# Nanobody variants against a TfoX/Sxy family protein

Target, a TfoX/Sxy family protein from Actinomycetes: MAYDEDVADRIREALSGEVVREQRMFGGLSFMVHEKMVAALNGDRVLLRCAAERAEELIEDEGADPAMMRGKEMAKGWIEVDLSRFGSAEDTGFWITAALDHNRAVTGN

Starting nanobody, numbered sequentially: QVQLQESGGGLVQAGGSLRLSCAASGQTLNVATMGWFRQAPGKEREFVALINRFLDFEYYADSVQGRFTISRDNAETTVYLQMNSLKPEDTAVYYCAAVNNSTSTDPSAYAYWGQGTQVTVSS

Modelled complex:
Amino acid sequence: MAYDEDVADRIREALSGEVVREQRMFGGLSFMVHEKMVAALNGDRVLLRCAAERAEELIEDEGADPAMMRGKEMAKGWIEVDLSRFGSAEDTGFWITAALDHNRAVTGN
Amino acid sequence: QVQLQESGGGLVQAGGSLRLSCAASGQTLNVATMGWFRQAPGKEREFVALINRFLDFEYYADSVQGRFTISRDNAETTVYLQMNSLKPEDTAVYYCAAVNNSTSTDPSAYAYWGQGTQVTVSS
């Protein structure tokens, strides 16, 4: 397994009000809502897609990092968060809410 | 179960432009990455550009950075390669490729391939 199954279950629970499609990608597990990625669980990091302004706040104030792919910074709004920040339903809910807010805004849901 | 069809190749003078298209059909829902590779006579197939539609991420070989642009249509069934400032060294057969779960620049990571389209750049 290339991803923490307990964290995957907490993410599933945080997304329980949504129709979610899971897809294995990048050696981990990705969660799509309305065919846009909300979260990806890969090793000891969780990738999240947030609004650009929210991502800046989370990086500055909550210990998130700008997301990187192939040594290149991804578009604004992509952040990576250490797996340890997903240790409880409450903590997981905090991060997933940030990603869902963006998802709803861009998909009109 | 994914079929890829390239179009748009041809003969162009150095400094000119061409736009290649790659239409994907079949079971495309899970296709994360589409890319372009090229092969000149006597050379190995080399990476040109890729786009990952779930990450909105594009990546280019150093030799084409700033001259070529990969893009996709809103329905995400067609990918384009806009080739500007073409050089004779860009002469090759260009192949479209696709894969469900990678952003690799290695041809061996790609599961689906088109038949190729010839691009010839004359001086």

All structures, and all judgments of whether a swap helps, harms or preserves binding, are computed rather than measured.

## N30S/F54W/Y59R/S102A

Upon N30S/F54W/Y59R/S102A, the complex is predicted to form far less readily. In the parent, here the starting nanobody, N30 in CDR1 hydrogen-bonds to target R21 and Q23. In CDR2, F54 rests against target M25 and M32, and Y59 against R70, while S102 in CDR3 grazes target F26. The variant cannot be placed reliably, and no single swap can be blamed.

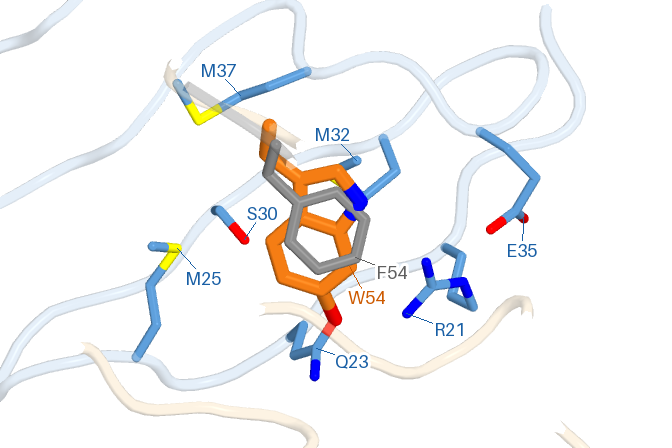
F54W near target M25 and M32, with the old side chain gray, the new one orange and target residues blue. The close-ups each come from a single predicted structure, whose polar contacts are dashed; a bond that most other predictions lack is treated as absent in the text.

## F57V

The predicted outcome for F57V, relative to the parent, is a loss. The parent's CDR2 ring lies against target M69, R70 and K72. The variant's pose is uncertain, but valine is probably too short to cover these long side chains.

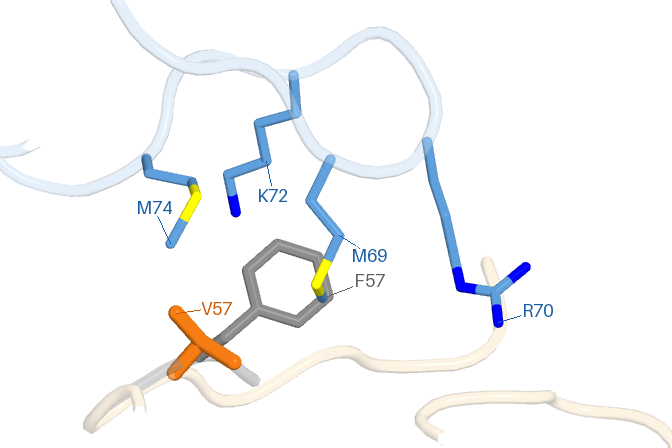
F57V beside target M69, R70 and K72.

## F54M/S102G

F54M/S102G is expected to render the binder much less potent. Flexible methionine replaces the ring next to target M25 and M32, and glycine removes a side chain that skims F26. No dependable pose emerges; lost packing and a looser CDR3 are both possible causes.

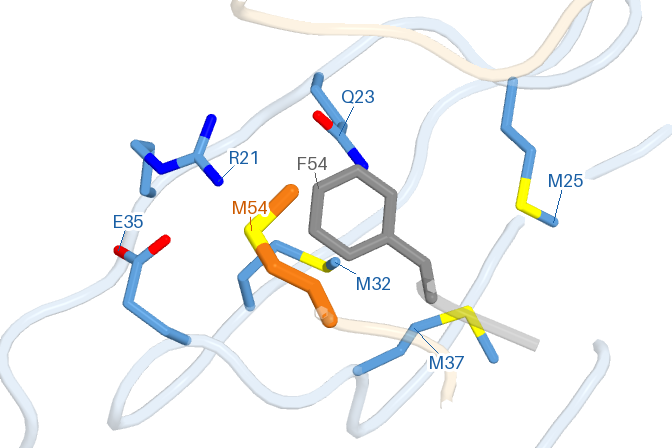
F54M near target M25 and M32.

## F57L/S104D

The binder with F57L/S104D is a weaker predicted hit than the parent. L57 keeps target M69 but loses R70 and K72, while CDR3 residue 104 remains marginal to R70. Binder D56 gains a salt bridge to target K36 and T103 meets F26, but packing against target R21, Q23 and M74 is lost. As with valine, a smaller residue 57 seems insufficient, although S104D may contribute.

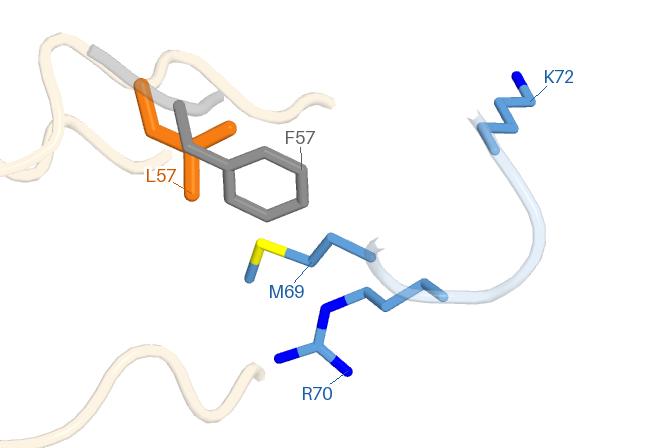
F57L beside target M69, R70 and K72.

## N101D

Per the model, N101D probably enhances recognition of the target. Both residues at this CDR3 position touch target M25 and form a backbone-to-backbone hydrogen bond with F26, so the contacts do not explain the gain. The added negative charge may suit nearby target R24. N101D joins the parent.

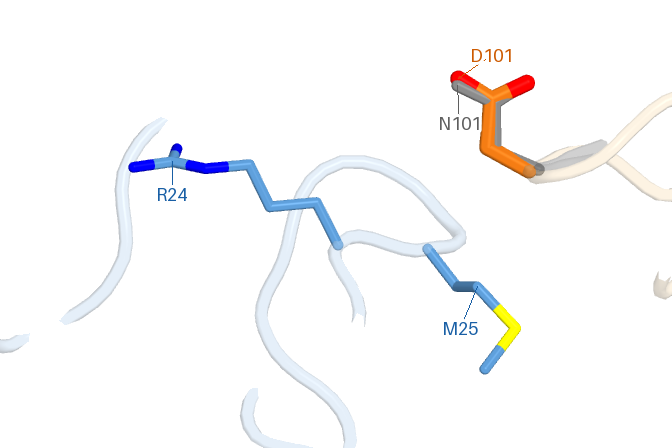
N101D near target R24 and M25.

## L29P/F54P

L29P/F54P compares with the parent as a far weaker predicted binder. It removes the CDR1 leucine against target R21 and the ring against M25 and M32, leaving no credible pose. Proline restricts the backbone and could distort either loop.

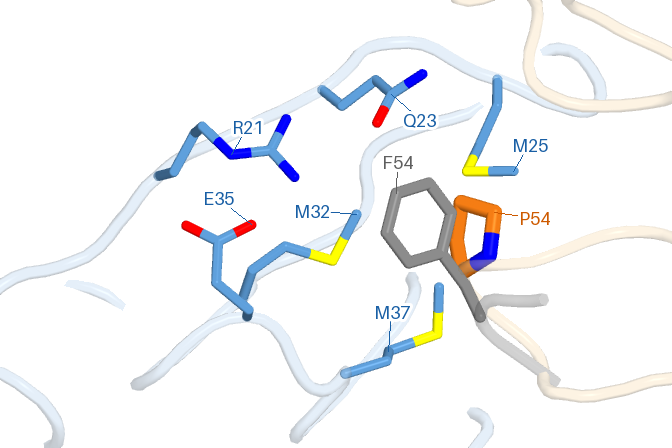
F54P near target M25 and M32.

## L29R

Upon L29R, the modelled complex forms about as readily as the parent's. Arginine preserves the packing against target R21 and adds a salt bridge to E35, but brings its positive charge close to that of R21. These effects may cancel, and the parent keeps L29.

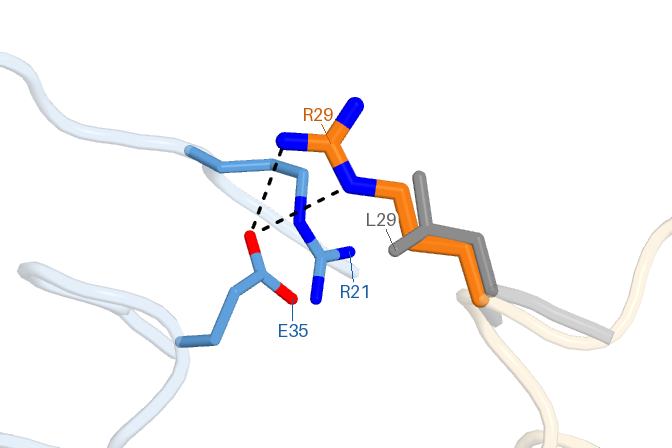
L29R with target R21 and E35.

## L29I/F54L/D56N/D101Y

For L29I/F54L/D56N/D101Y, the computed outcome is a large loss. The swaps alter the side chains meeting target R21, M25 and M32, undo the newly adopted aspartate, and neutralize D56, the CDR2 salt-bridge partner of target R49. Without a trustworthy pose, their contributions remain unresolved.

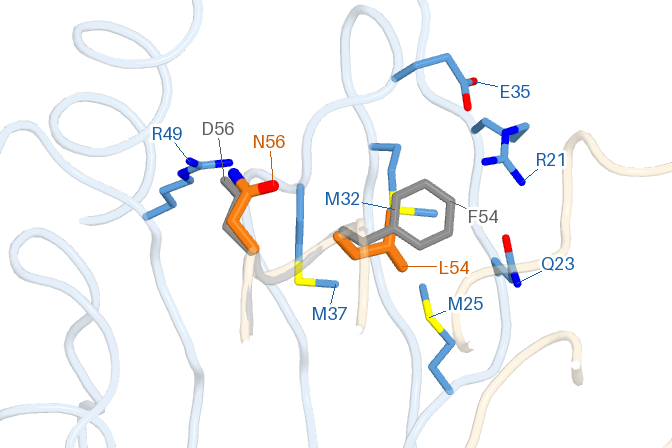
F54L/D56N overlaid on the parent's pose, near target M25, M32 and R49.

## N30L/L55G/F57Y/T103V

N30L/L55G/F57Y/T103V leaves the binder far less potent in the prediction, with no settled pose. In the parent, L55 in CDR2 nestles among target F26, M37, M74 and W78, a hydrophobic patch that glycine would leave unfilled. Leucine also cannot reproduce the side-chain hydrogen bond from binder N30 to target R21. The effects of the swaps facing target M69 and R70, F57Y and T103V, cannot be separated out.

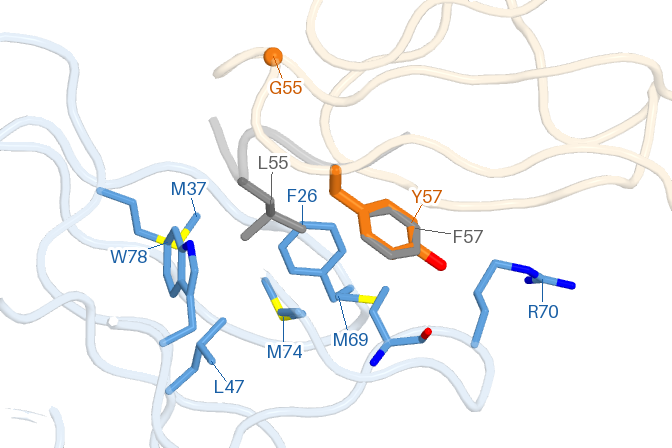
L55G/F57Y overlaid on the parent's pose, with target F26, M37, M69, R70, M74 and W78.

## L29R/N30R/N52L/T103Y

Carrying L29R/N30R/N52L/T103Y, the binder is predicted to be a stronger hit than the parent. In CDR2, N52 only brushes target F26, whereas L52 sits against F26 and M69. In CDR3, Y103 trades threonine's backbone-mediated hydrogen bond with target R70 for packing against F26, M69 and R70. Binder A32 also gains target M25 and F26, and L55 gains M69.

R29 again pairs with target E35. R30 retains the contacts with target Q23 but loses the hydrogen bond to R21, whose like charge now lies near both arginines. Since L29R alone makes little difference, fuller coverage of target F26 and M69 is a plausible, though not isolated, cause. All four swaps carry forward.

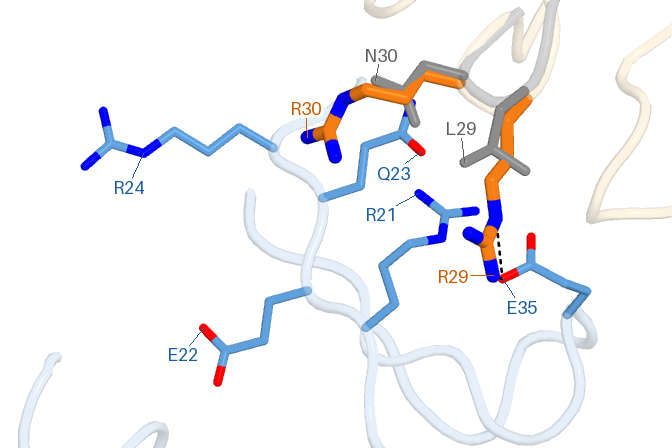
L29R/N30R near target R21, Q23 and E35.

## D56G

According to the model, D56G probably impairs recognition severely. Glycine removes the carboxylate that pairs with target R49, and the variant has no reliable placement. This lone swap suggests that the salt bridge is an anchor, although added backbone flexibility could also matter.

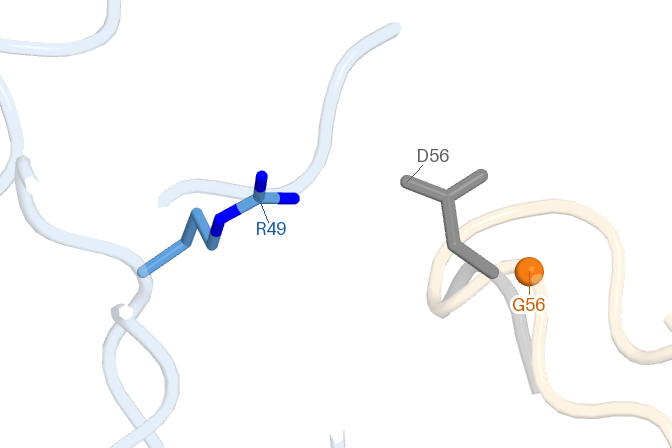
D56G overlaid on the parent's pose, opposite target R49.

## L55F/Y59H

Against the parent, L55F/Y59H is computed to bind more strongly. F55 keeps target F26, M37, M69 and M74 and reaches M25 and L47, giving up W78, which binder D56 now touches and hydrogen-bonds. H59 stays against target R70 and adds hydrogen bonds to R70 and K72.

Elsewhere, binder D101 now bonds to the target F26 backbone through its side chain instead of its backbone, while A32 loses target M25 and N100 loses its bond to Q23. Better filling of the hydrophobic patch, the new polar contacts, or both may explain the gain. Both swaps enter the parent.

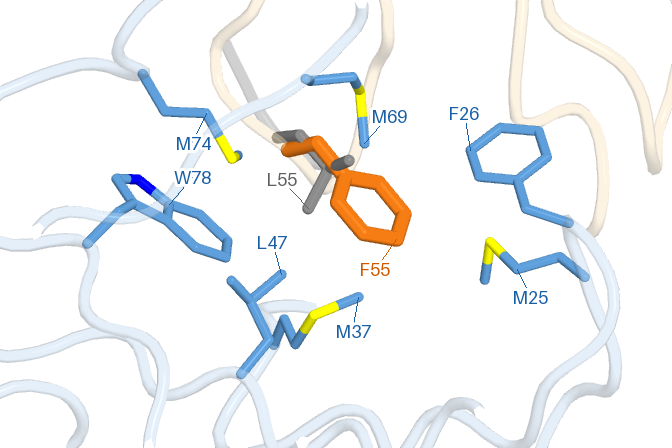
L55F among target M25, F26, M37, L47, M69, M74 and W78.

## F54L/F55S/D56S/F57M

Upon F54L/F55S/D56S/F57M, complex formation is expected to be far less favorable. Consecutive CDR2 residues lose the rings facing target M25, the hydrophobic patch and the M69–K72 loop, along with the charge facing R49. No convincing pose remains, and any of these losses could be responsible.

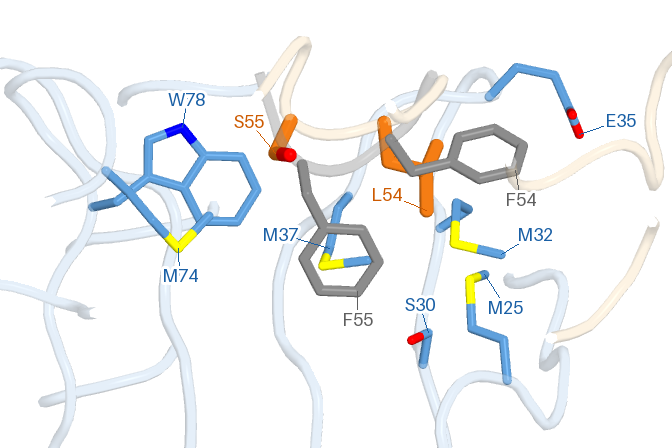
F54L/F55S overlaid on the parent's pose, near target M25, M37, M74 and W78.

## F54P/F57M/E58M/S102T

The modelled outcome of F54P/F57M/E58M/S102T is a steep loss, with the pose undetermined. Binder E58 bonds to target K72 through its backbone, which methionine could in principle preserve, and S102 hardly engages F26. Removing the rings at binder positions 54 and 57 therefore seems the likelier cause.

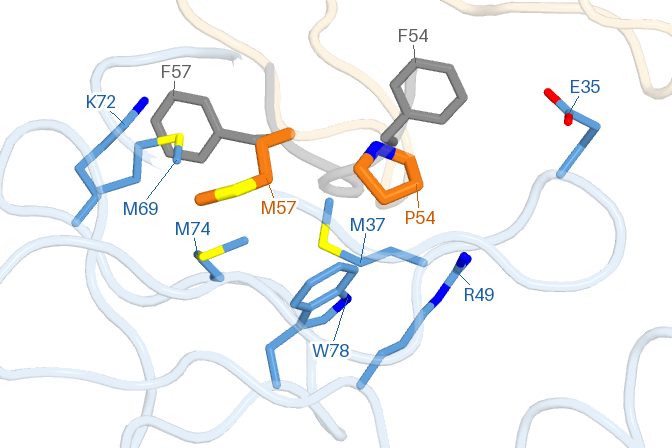
F54P/F57M overlaid on the parent's pose, near target M37, M69 and K72.

## R53V/F55W/D56S/Y103T

R53V/F55W/D56S/Y103T makes the binder much less potent by prediction. The parent's R53, in CDR2, makes only glancing contact with target E35. Tryptophan might crowd the hydrophobic patch, serine cannot form a salt bridge with target R49, and threonine offers less surface to F26, M69 and R70. The pose is too uncertain to distinguish these effects.

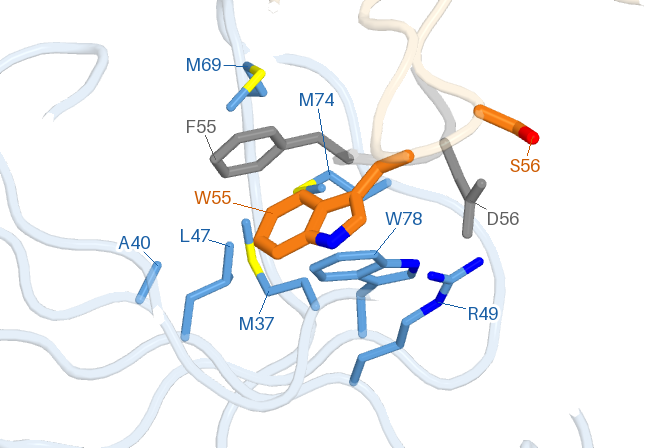
F55W/D56S overlaid on the parent's pose, with target M37, L47, R49 and W78.

## R30Y/F54L/F57Q/Y103E

With R30Y/F54L/F57Q/Y103E, the binder is a far weaker computed hit and cannot be positioned with confidence. R30Y removes a like charge near target R21, but the other swaps strip rings from M25, F26 and the M69–K72 loop. Glutamate beside target F26 and M69 may be costly despite neighboring R70.

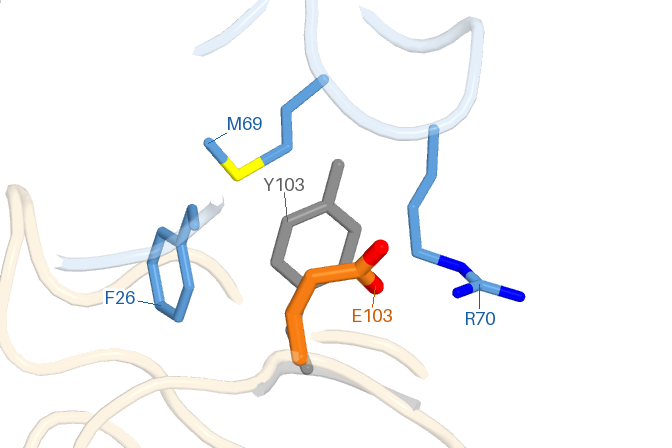
Y103E overlaid on the parent's pose, beside target F26, M69 and R70.

## The best design and what the target favors

The best design carries L29R/N30R/N52L/L55F/Y59H/N101D/T103Y and is predicted to bind far better than the starting nanobody, with a moderately confident interface.

Its sequence: QVQLQESGGGLVQAGGSLRLSCAASGQTRRVATMGWFRQAPGKEREFVALILRFFDFEHYADSVQGRFTISRDNAETTVYLQMNSLKPEDTAVYYCAAVNDSYSTDPSAYAYWGQGTQVTVSS

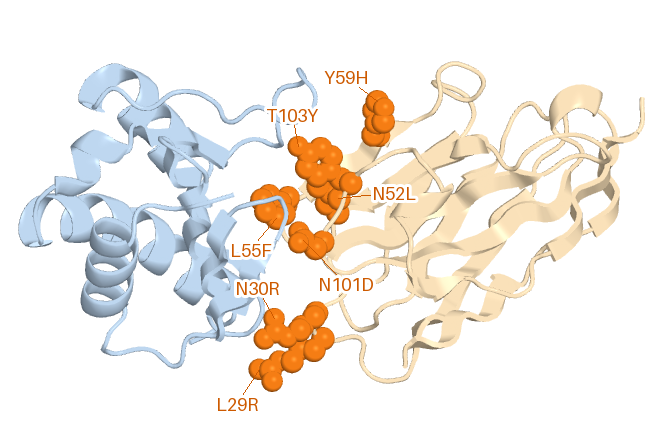
The whole final complex, with the target pale blue, the binder pale orange and side chains that differ from the start as orange spheres.

The predictions favor broad hydrophobic coverage of target F26 and its surrounding methionines, led by CDR2. Binder F55 occupies the patch, L52 and Y103 cover target F26 and M69, F54 meets M25, and F57 spans M69, R70 and K72. They also favor aspartate at binder position 56, opposite target R49, and at 101, beside M25 and F26. These aspartates and F57 have support from single swaps, whereas L52, F55, Y103 and the hydrogen-bonding H59 improve the prediction only as tested in combination. Arginines at binder positions 29 and 30 appear tolerated near target R21, with no demonstrated benefit of their own.

The changes to avoid, by these predictions, are removing the D56 carboxylate and shrinking F57. Replacing F54 also looks risky: every variant that does so fares much worse, although each carries other swaps.